# Editing a nanobody against a Salmonella DUF1398 protein

An exposed β-strand poses two chemical problems for a binder. Its backbone amides and carbonyls need hydrogen-bond partners in the right geometry, while its side chains mix greasy and charged groups within a small area. Such a strand, with neighbouring helices and loops, forms the site considered here on the DUF1398 domain-containing protein of Salmonella enterica. The binder is a nanobody (VHH). All structures and binding outcomes below come from computation, and none has been measured.

Target sequence: MKSNRKLIKVNSTPNTQLIKLTSAKHFSGEHSYEKYCTDLATAGVFKWIVELNQKTRQYWSKDNKLLYIENVVMPL

Starting nanobody: QVQLQESGGGLVQPGGSLRLSCAASGSVGILDIMGWYRQAPGKQREQVATITSGGSTNYADSVKGRFTISRDNAKNTVYLQMNSLKPEDTAVYYCNAEWSVRPFMGLSSWGQGTQVTVSS

Structure prediction before any mutation:
């Protein structure tokens, strides 16, 4: 039920290109998960959802707007 | 792994009632949000109603006053009571769940859907 986590400020102005770059650097192994989270917040991402049926990762703003969507690579 | 199974759909006359159920199974904690969506032939899927684990609800304008969403957190089950059904309510009804797994990160899953047909 409860979660303790550090507060990360989310930029109110979305930046889809920064989302794309941030995702690429994290999943290539270049950037840590912590940096991924902070850079996503800078890019206006409030949360991201992995949708398990379609196997997508969806990046959402604080106002519940879909900012960017990408495929999740799944094992065959 | 969370599996969602809808039930309770069927054929009903205008003005009738149906109660949909959606049970979540698998390795689940508390599902933060559960809800019902519907898709009529040739149309996009639309939100019908959602309910948080704390009991806060949201309804589409087209169903307010006729549909009631509720949940049983102990059973990870969500219900949709549909009263005063209209032909326009005809659709496949899908259950959805969303839950947090890490700070800022969640998962989402859909059921296979249950058909509701309102016809005289």
């Amino acid at each position: 039920m409860k979660s303790n986590r550090k507060l990360i400020k989310v930029n109110s102005t979305p930046n889809t290109q920064l989302i794309k770059l941030t995702s690429a650097k994290h999943f290539s192994g270049e950037h840590s998960y912590e940096k991924y989270c902070t850079d996503l917040a800078t890019a206006g991402v409030f949360k991201w959802i992995v949708e398990l049926n379609q196997k997508t990762r969806q990046y959402w703003s604080k106002d519940n707007k879909l900012l960017y969507i990408e495929n999740v690579v799944m094992p065959l | 792994q969370v599996q969602l199974q809808e039930s309770g759909g069927g054929l009903v006359q205008p003005g009738g009632s149906l109660r949909l159920s959606c049970a979540a199974s698998g390795s689940v904690g508390i599902l933060d949000i559960m809800g019902w969506y519907r898709q009529a032939p040739g149309k996009q899927r639309e939100q019908v109603a959602t309910i948080t684990s704390g009991g806060s609800t949201n309804y589409a304008d087209s169903v307010k006053g006729r549909f009631t969403i509720s949940r049983d957190n102990a059973k990870n089950t969500v219900y949709l009571q549909m009263n005063s059904l209209k032909p326009e309510d005809t659709a496949v009804y899908y259950c959805n769940a969303e839950w947090s797994v890490r700070p800022f990160m969640g998962l989402s899953s859909w059921g296979q859907g249950t058909q509701v047909t309102v016809s005289s």

Numbering is sequential along each chain and follows no antibody scheme. The target strand runs from Phe46 to Glu51 and leads into a loop bearing Leu52 and Asn53. Arg5, Tyr33 and Cys37 lie in nearby helices, and Ile8 in another loop. The nanobody lays its third hypervariable loop, CDR3, along the strand, with Phe104, Gly106 and Ser108 making backbone-to-backbone hydrogen bonds to target Trp48, Val50 and Leu52.

Every edit falls in CDR3. Each design is made from, and compared with, the best so far, called the reference. The starting nanobody is the first reference.

Design 1. With S109Y, the nanobody is predicted to bind more tightly. Ser109 only grazes target Glu51 and Asn53, whereas Tyr109 rests against target Leu52 and Asn53. The larger side chain probably covers loop surface that serine leaves exposed. This design becomes the reference.

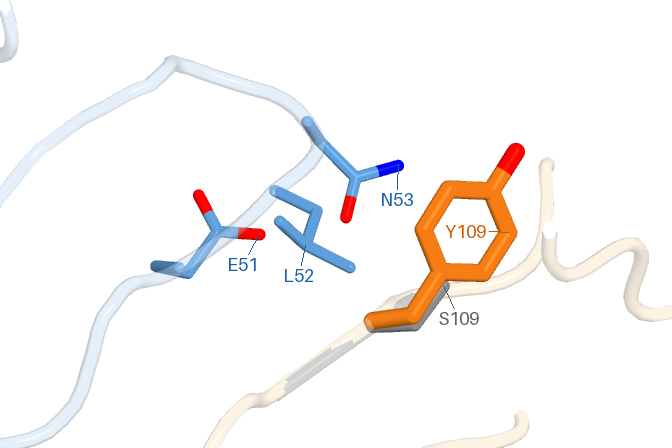
S109Y beside target Glu51, Leu52 and Asn53, with the old side chain gray, the new one orange and target residues blue. In every panel, a dashed line is a polar contact in that particular model; some don't hold up in repeat predictions, and the text doesn't count them.

Design 2. R102F, G106R and Y109F together give a large predicted loss. In the reference, Arg102 lies against target Tyr33, Gly106 pairs with the strand, and Tyr109 covers the loop beyond it. The variant has no reliable bound position, so its contacts cannot single out a cause. The reference stays.

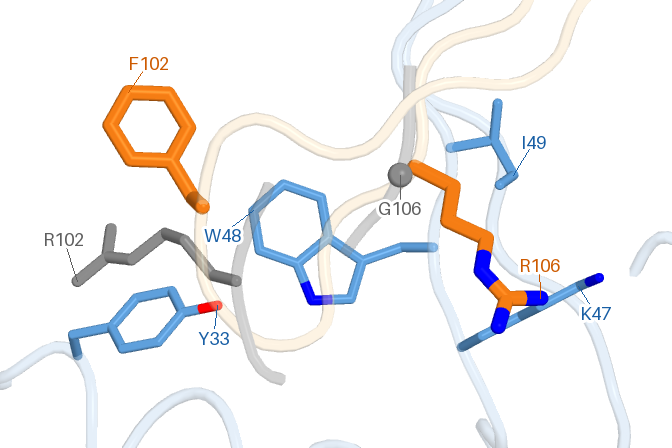
G106R and R102F laid onto the reference pose, near target Tyr33, Lys47, Trp48 and Ile49.

Design 3. When the edits are R102N, G106P and Y109L, the modelled interaction gets far weaker. Again the nanobody cannot be placed with confidence. Proline lacks an amide hydrogen and could disrupt the pairing of position 106 with target Trp48 and Val50, but the other edits may contribute. All three are dropped.

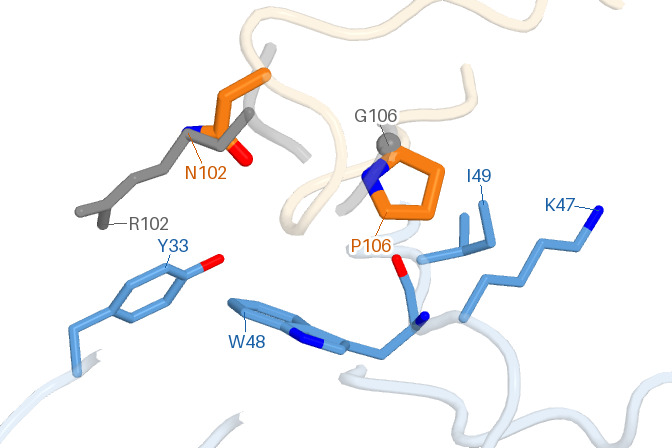
G106P and R102N laid onto the reference pose, near target Tyr33, Lys47, Trp48 and Ile49.

Design 4. M105E leaves predicted binding about the same. Glu105 leans on target Trp48 as methionine does, perhaps through its methylene groups, and the nanobody's Phe104 now also reaches target Cys37. The position seems to tolerate a charge without profiting from it, and Met105 is retained.

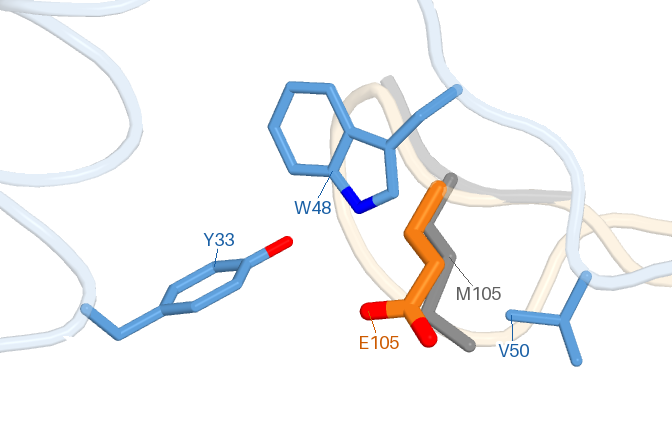
M105E with target Tyr33, Trp48 and Val50.

Design 5. A large predicted loss follows W99F, R102K and P103R. The reference sets Trp99 against target Leu52 and Arg102 against target Tyr33, while Pro103 makes a backbone hydrogen bond with that tyrosine. Shrinking the ring or removing the rigid proline could unsettle CDR3, but the variant's placement is too uncertain to tell. The reference is unchanged.

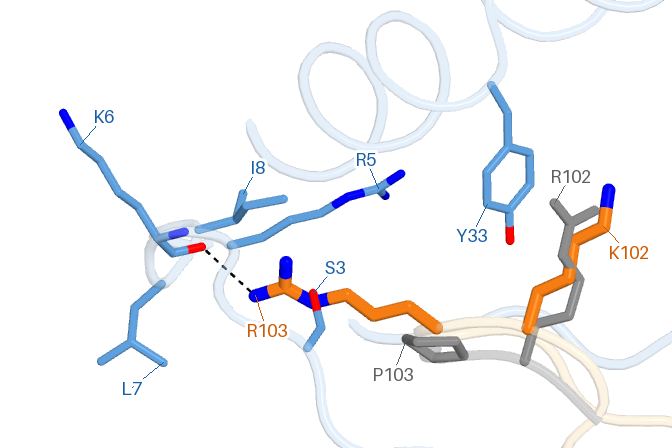
P103R and R102K near target Arg5, Lys6, Ile8 and Tyr33.

Design 6. The nanobody carrying F104R, S108L and Y109S is predicted to bind much more weakly. These edits replace the ring that meets target Ile8, alter a strand-pairing residue beside target Glu51, and undo design 1. Arginine may be ill suited to a nonpolar spot near the target's positive charges, although no dependable bound structure emerges to confirm this. The edits are discarded.

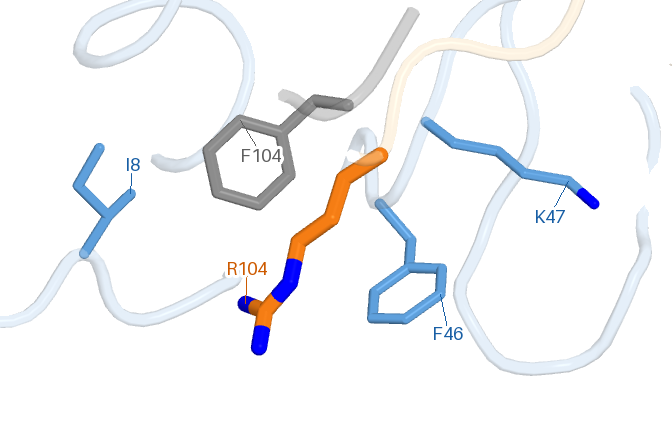
F104R laid onto the reference pose, near target Ile8, Phe46 and Lys47.

Design 7. Combining F104Y, G106Y and S108K yields a predicted gain. Where Phe104 touches target Ile8, Tyr104 also lies against Arg5, Lys6, Cys37 and Trp48 and hydrogen-bonds to the Lys6 backbone. Tyr106 adds a ring against target Lys47 and a hydrogen bond to the target's Lys2 backbone. Lys108 keeps serine's contact with target Glu51 and extends to Ile49, though the nanobody's framework Trp110 loses touch with Glu51.

The strand pairing survives, so the gain plausibly comes from extra side-chain coverage around an intact backbone. No single edit can take the credit, and all three enter the new reference.

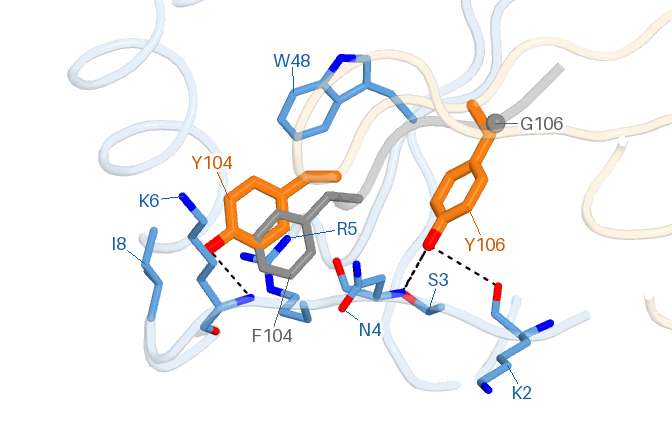
F104Y and G106Y with target Lys2, Arg5, Lys6, Ile8 and Trp48.

Design 8. Y109G makes the modelled interaction weaker. Glycine merely brushes target Glu51 and Asn53, giving up tyrosine's hold on Leu52 and Asn53. Farther away, the nanobody's Tyr104 loses its contact with target Arg5 and its hydrogen bond to Lys6. Taken with design 1, this suggests that position 109 needs enough side chain to reach the loop. Tyr109 stays.

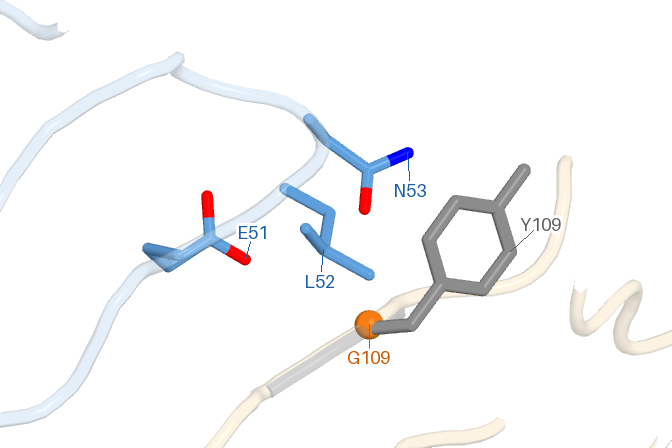
Y109G beside target Glu51, Leu52 and Asn53.

Design 9. For R102S, the result is a predicted loss. Arginine's long side chain lies against target Tyr33, which serine scarcely reaches. The backbone hydrogen bond from Pro103 to that tyrosine also disappears, as does the contact of Tyr104 with target Arg5. Arg102 therefore appears to steady this stretch of CDR3, and it is kept.

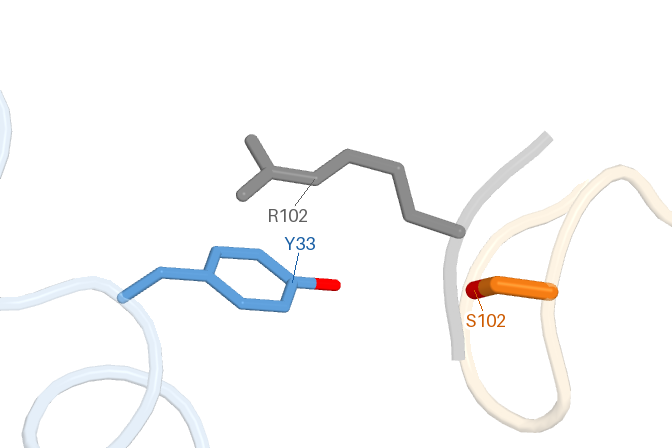
R102S beside target Tyr33.

Design 10. With Y104F, predicted binding is essentially unchanged. Phenylalanine retains the contacts with target Ile8, Cys37 and Trp48 and the backbone pairing, but loses those with Arg5 and Lys6, including the hydrogen bond. The hydroxyl thus seems to add little, and F104Y is unlikely to explain design 7 by itself. The reference keeps Tyr104.

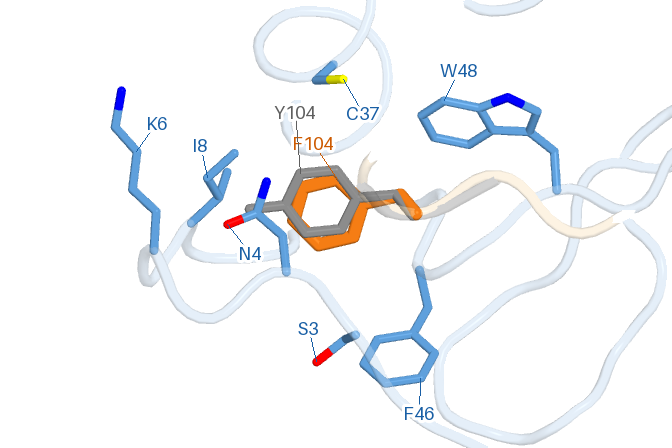
Y104F among target Lys6, Ile8, Cys37 and Trp48.

Design 11. After L107W and K108Y, the modelled interaction is far weaker. The nanobody shifts on the target, and Trp107 finds no stable contact where leucine nestles against target Val50 and Leu52. Tyr108 still meets target Ile49 and pairs with Val50, but loses Glu51 and the backbone bond to Leu52. Tyr104 also loses its bond to target Lys6. These rings may be too bulky for the original fit, though their effects cannot be separated. Neither is adopted.

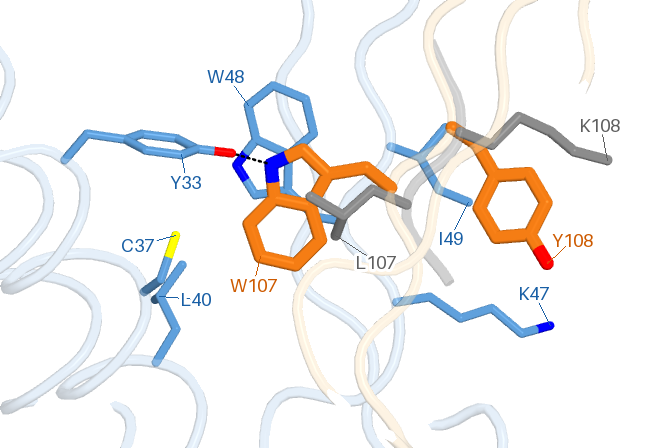
K108Y and L107W, with the old binder laid onto the new pose, near target Tyr33, Lys47, Trp48 and Ile49.

Design 12. R102K, P103G and Y104W produce a nanobody that is predicted to bind more weakly. Lys102 keeps the contact with target Tyr33 and makes a backbone hydrogen bond to it, but Gly103 has no lasting partner. Trp104 still pairs with target Trp48, yet lies against Lys47 and leaves the patch around Ile8 and Cys37. A flexible glycine may position the neighbouring ring less well than proline does. The reference stands.

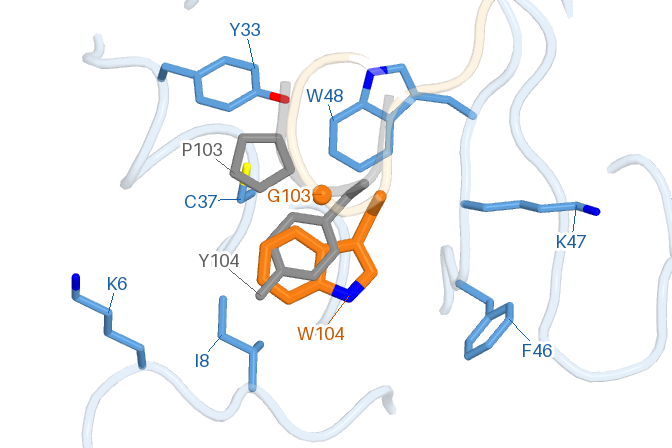
Y104W and P103G near target Ile8, Tyr33, Cys37, Lys47 and Trp48.

Design 13. On its own, Y104P brings a predicted loss. Proline touches target Lys47 and Trp48 and preserves a backbone bond to Trp48, but abandons Arg5, Lys6, Ile8 and Cys37. The adjacent Pro103 loses its bond to target Tyr33. The compact proline ring probably cannot span the patch that an aromatic side chain covers, so the edit is set aside.

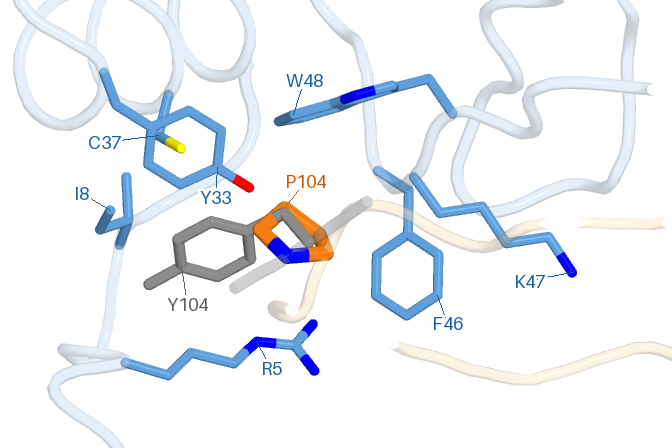
Y104P among target Arg5, Ile8, Cys37, Lys47 and Trp48.

Design 14. The modelled interaction gets weaker with Y104P, Y106G and Y109S. Pro104 again misses target Ile8 and Cys37, and Gly106 keeps the strand pairing but loses target Lys2 and Lys47. Ser109 touches target Leu52 and hydrogen-bonds to Asn53. Elsewhere, Trp99 leaves target Leu52 and Pro103 releases target Tyr33. New contacts form, including a salt bridge from the nanobody's Glu98 to target Lys47, but they apparently do not make up for the missing rings. The reference remains.

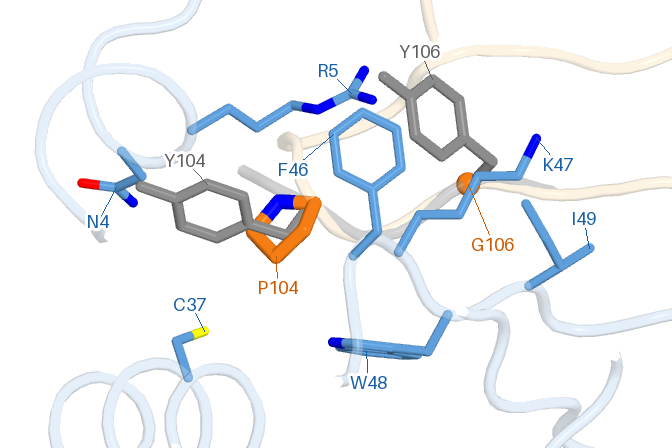
Y104P and Y106G near target Arg5, Cys37, Lys47, Trp48 and Ile49.

Design 15. E98F, Y104W and M105R amount to little predicted change. Position 98 trades target Met1 for Ile49, which the nanobody's Tyr106 now touches too. Arg105 keeps target Trp48 but loses Val50. Trp104 gives up the target's N-terminal residues, including Ile8, and settles against Cys37, Phe46 and Trp48. Its placement differs from that in design 12, suggesting that tryptophan's fit depends on its neighbours. These edits are not carried forward.

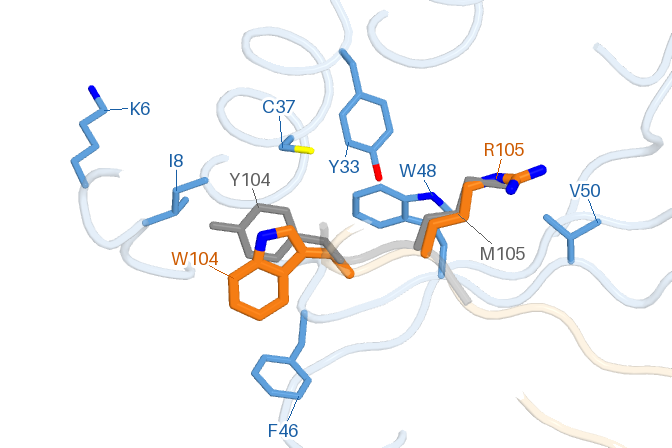
Y104W and M105R near target Ile8, Cys37, Phe46, Trp48 and Val50.

Design 16. The pair K108T and Y109K is predicted to bind more tightly. Thr108 meets target Ile49 and Glu51 and pairs with Val50 and Leu52, just as lysine does. Lys109 takes tyrosine's place against target Leu52 and Asn53. With the partners unchanged, the contacts do not explain the gain. Threonine's preference for β-strands may help, while lysine's long hydrocarbon stem may substitute for the ring. Both edits pass into the reference.

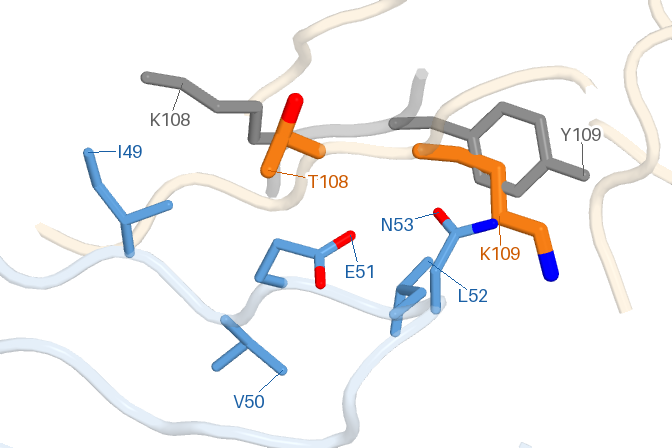
K108T and Y109K along target Ile49, Val50, Glu51, Leu52 and Asn53.

Design 17. Y104P with Y106S causes a large predicted loss. Pro104 touches only target Lys47 and Trp48, forfeiting tyrosine's contacts with Asn4, Arg5, Ile8 and Cys37 and, this time, the backbone bond to Trp48. Ser106 remains paired with the strand but no longer covers target Lys47, and Pro103 loses its bond to target Tyr33. Removing both rings probably leaves this end of CDR3 poorly anchored. The edits are rejected.

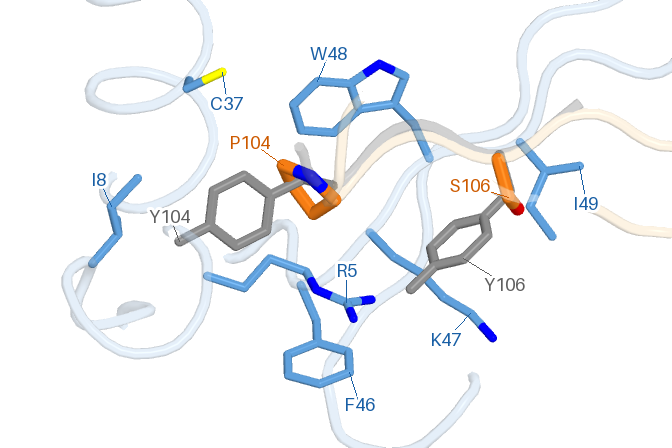
Y104P and Y106S near target Arg5, Ile8, Cys37, Lys47 and Trp48.

The best design overall is design 16, which differs from the start by F104Y, G106Y, S108T and S109K. It is predicted to bind far more tightly than the starting nanobody, with moderate confidence in the modelled interface.

Final nanobody: QVQLQESGGGLVQPGGSLRLSCAASGSVGILDIMGWYRQAPGKQREQVATITSGGSTNYADSVKGRFTISRDNAKNTVYLQMNSLKPEDTAVYYCNAEWSVRPYMYLTKWGQGTQVTVSS

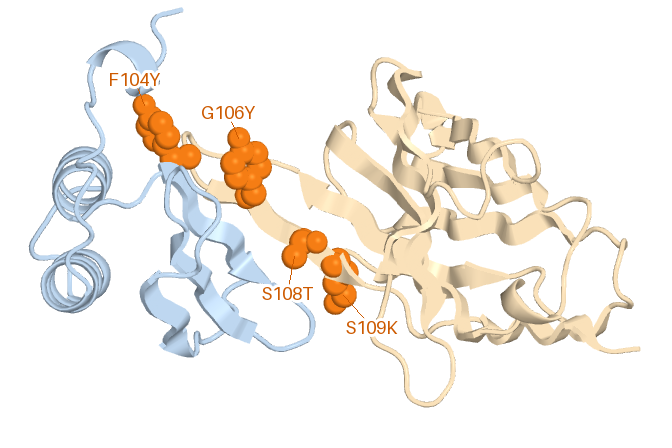
The final complex, with the target pale blue, the binder pale orange and the side chains that differ from the start as orange spheres.

For this target, the predictions favor a CDR3 whose positions 104, 106 and 108 pair through their backbone with target Trp48, Val50 and Leu52. Position 104 suits an aromatic ring that reaches target Ile8, Cys37 and Trp48, with tyrosine and phenylalanine about equal. Position 109 needs a substantial side chain against target Leu52 and Asn53, either tyrosine or, alongside Thr108, lysine. Tyr106 over target Lys47 and Thr108 beside target Ile49 and Glu51 are supported only in combination with other edits.

The best design also keeps Arg102 and Pro103 at target Tyr33, Leu107 against target Val50 and Leu52, and Trp99 and Trp110 at the loop beyond the strand. Position 105 appears comparatively tolerant. The predictions disfavor proline at 104, serine at 102, glycine or serine at 109, and bulky rings placed together at 107 and 108.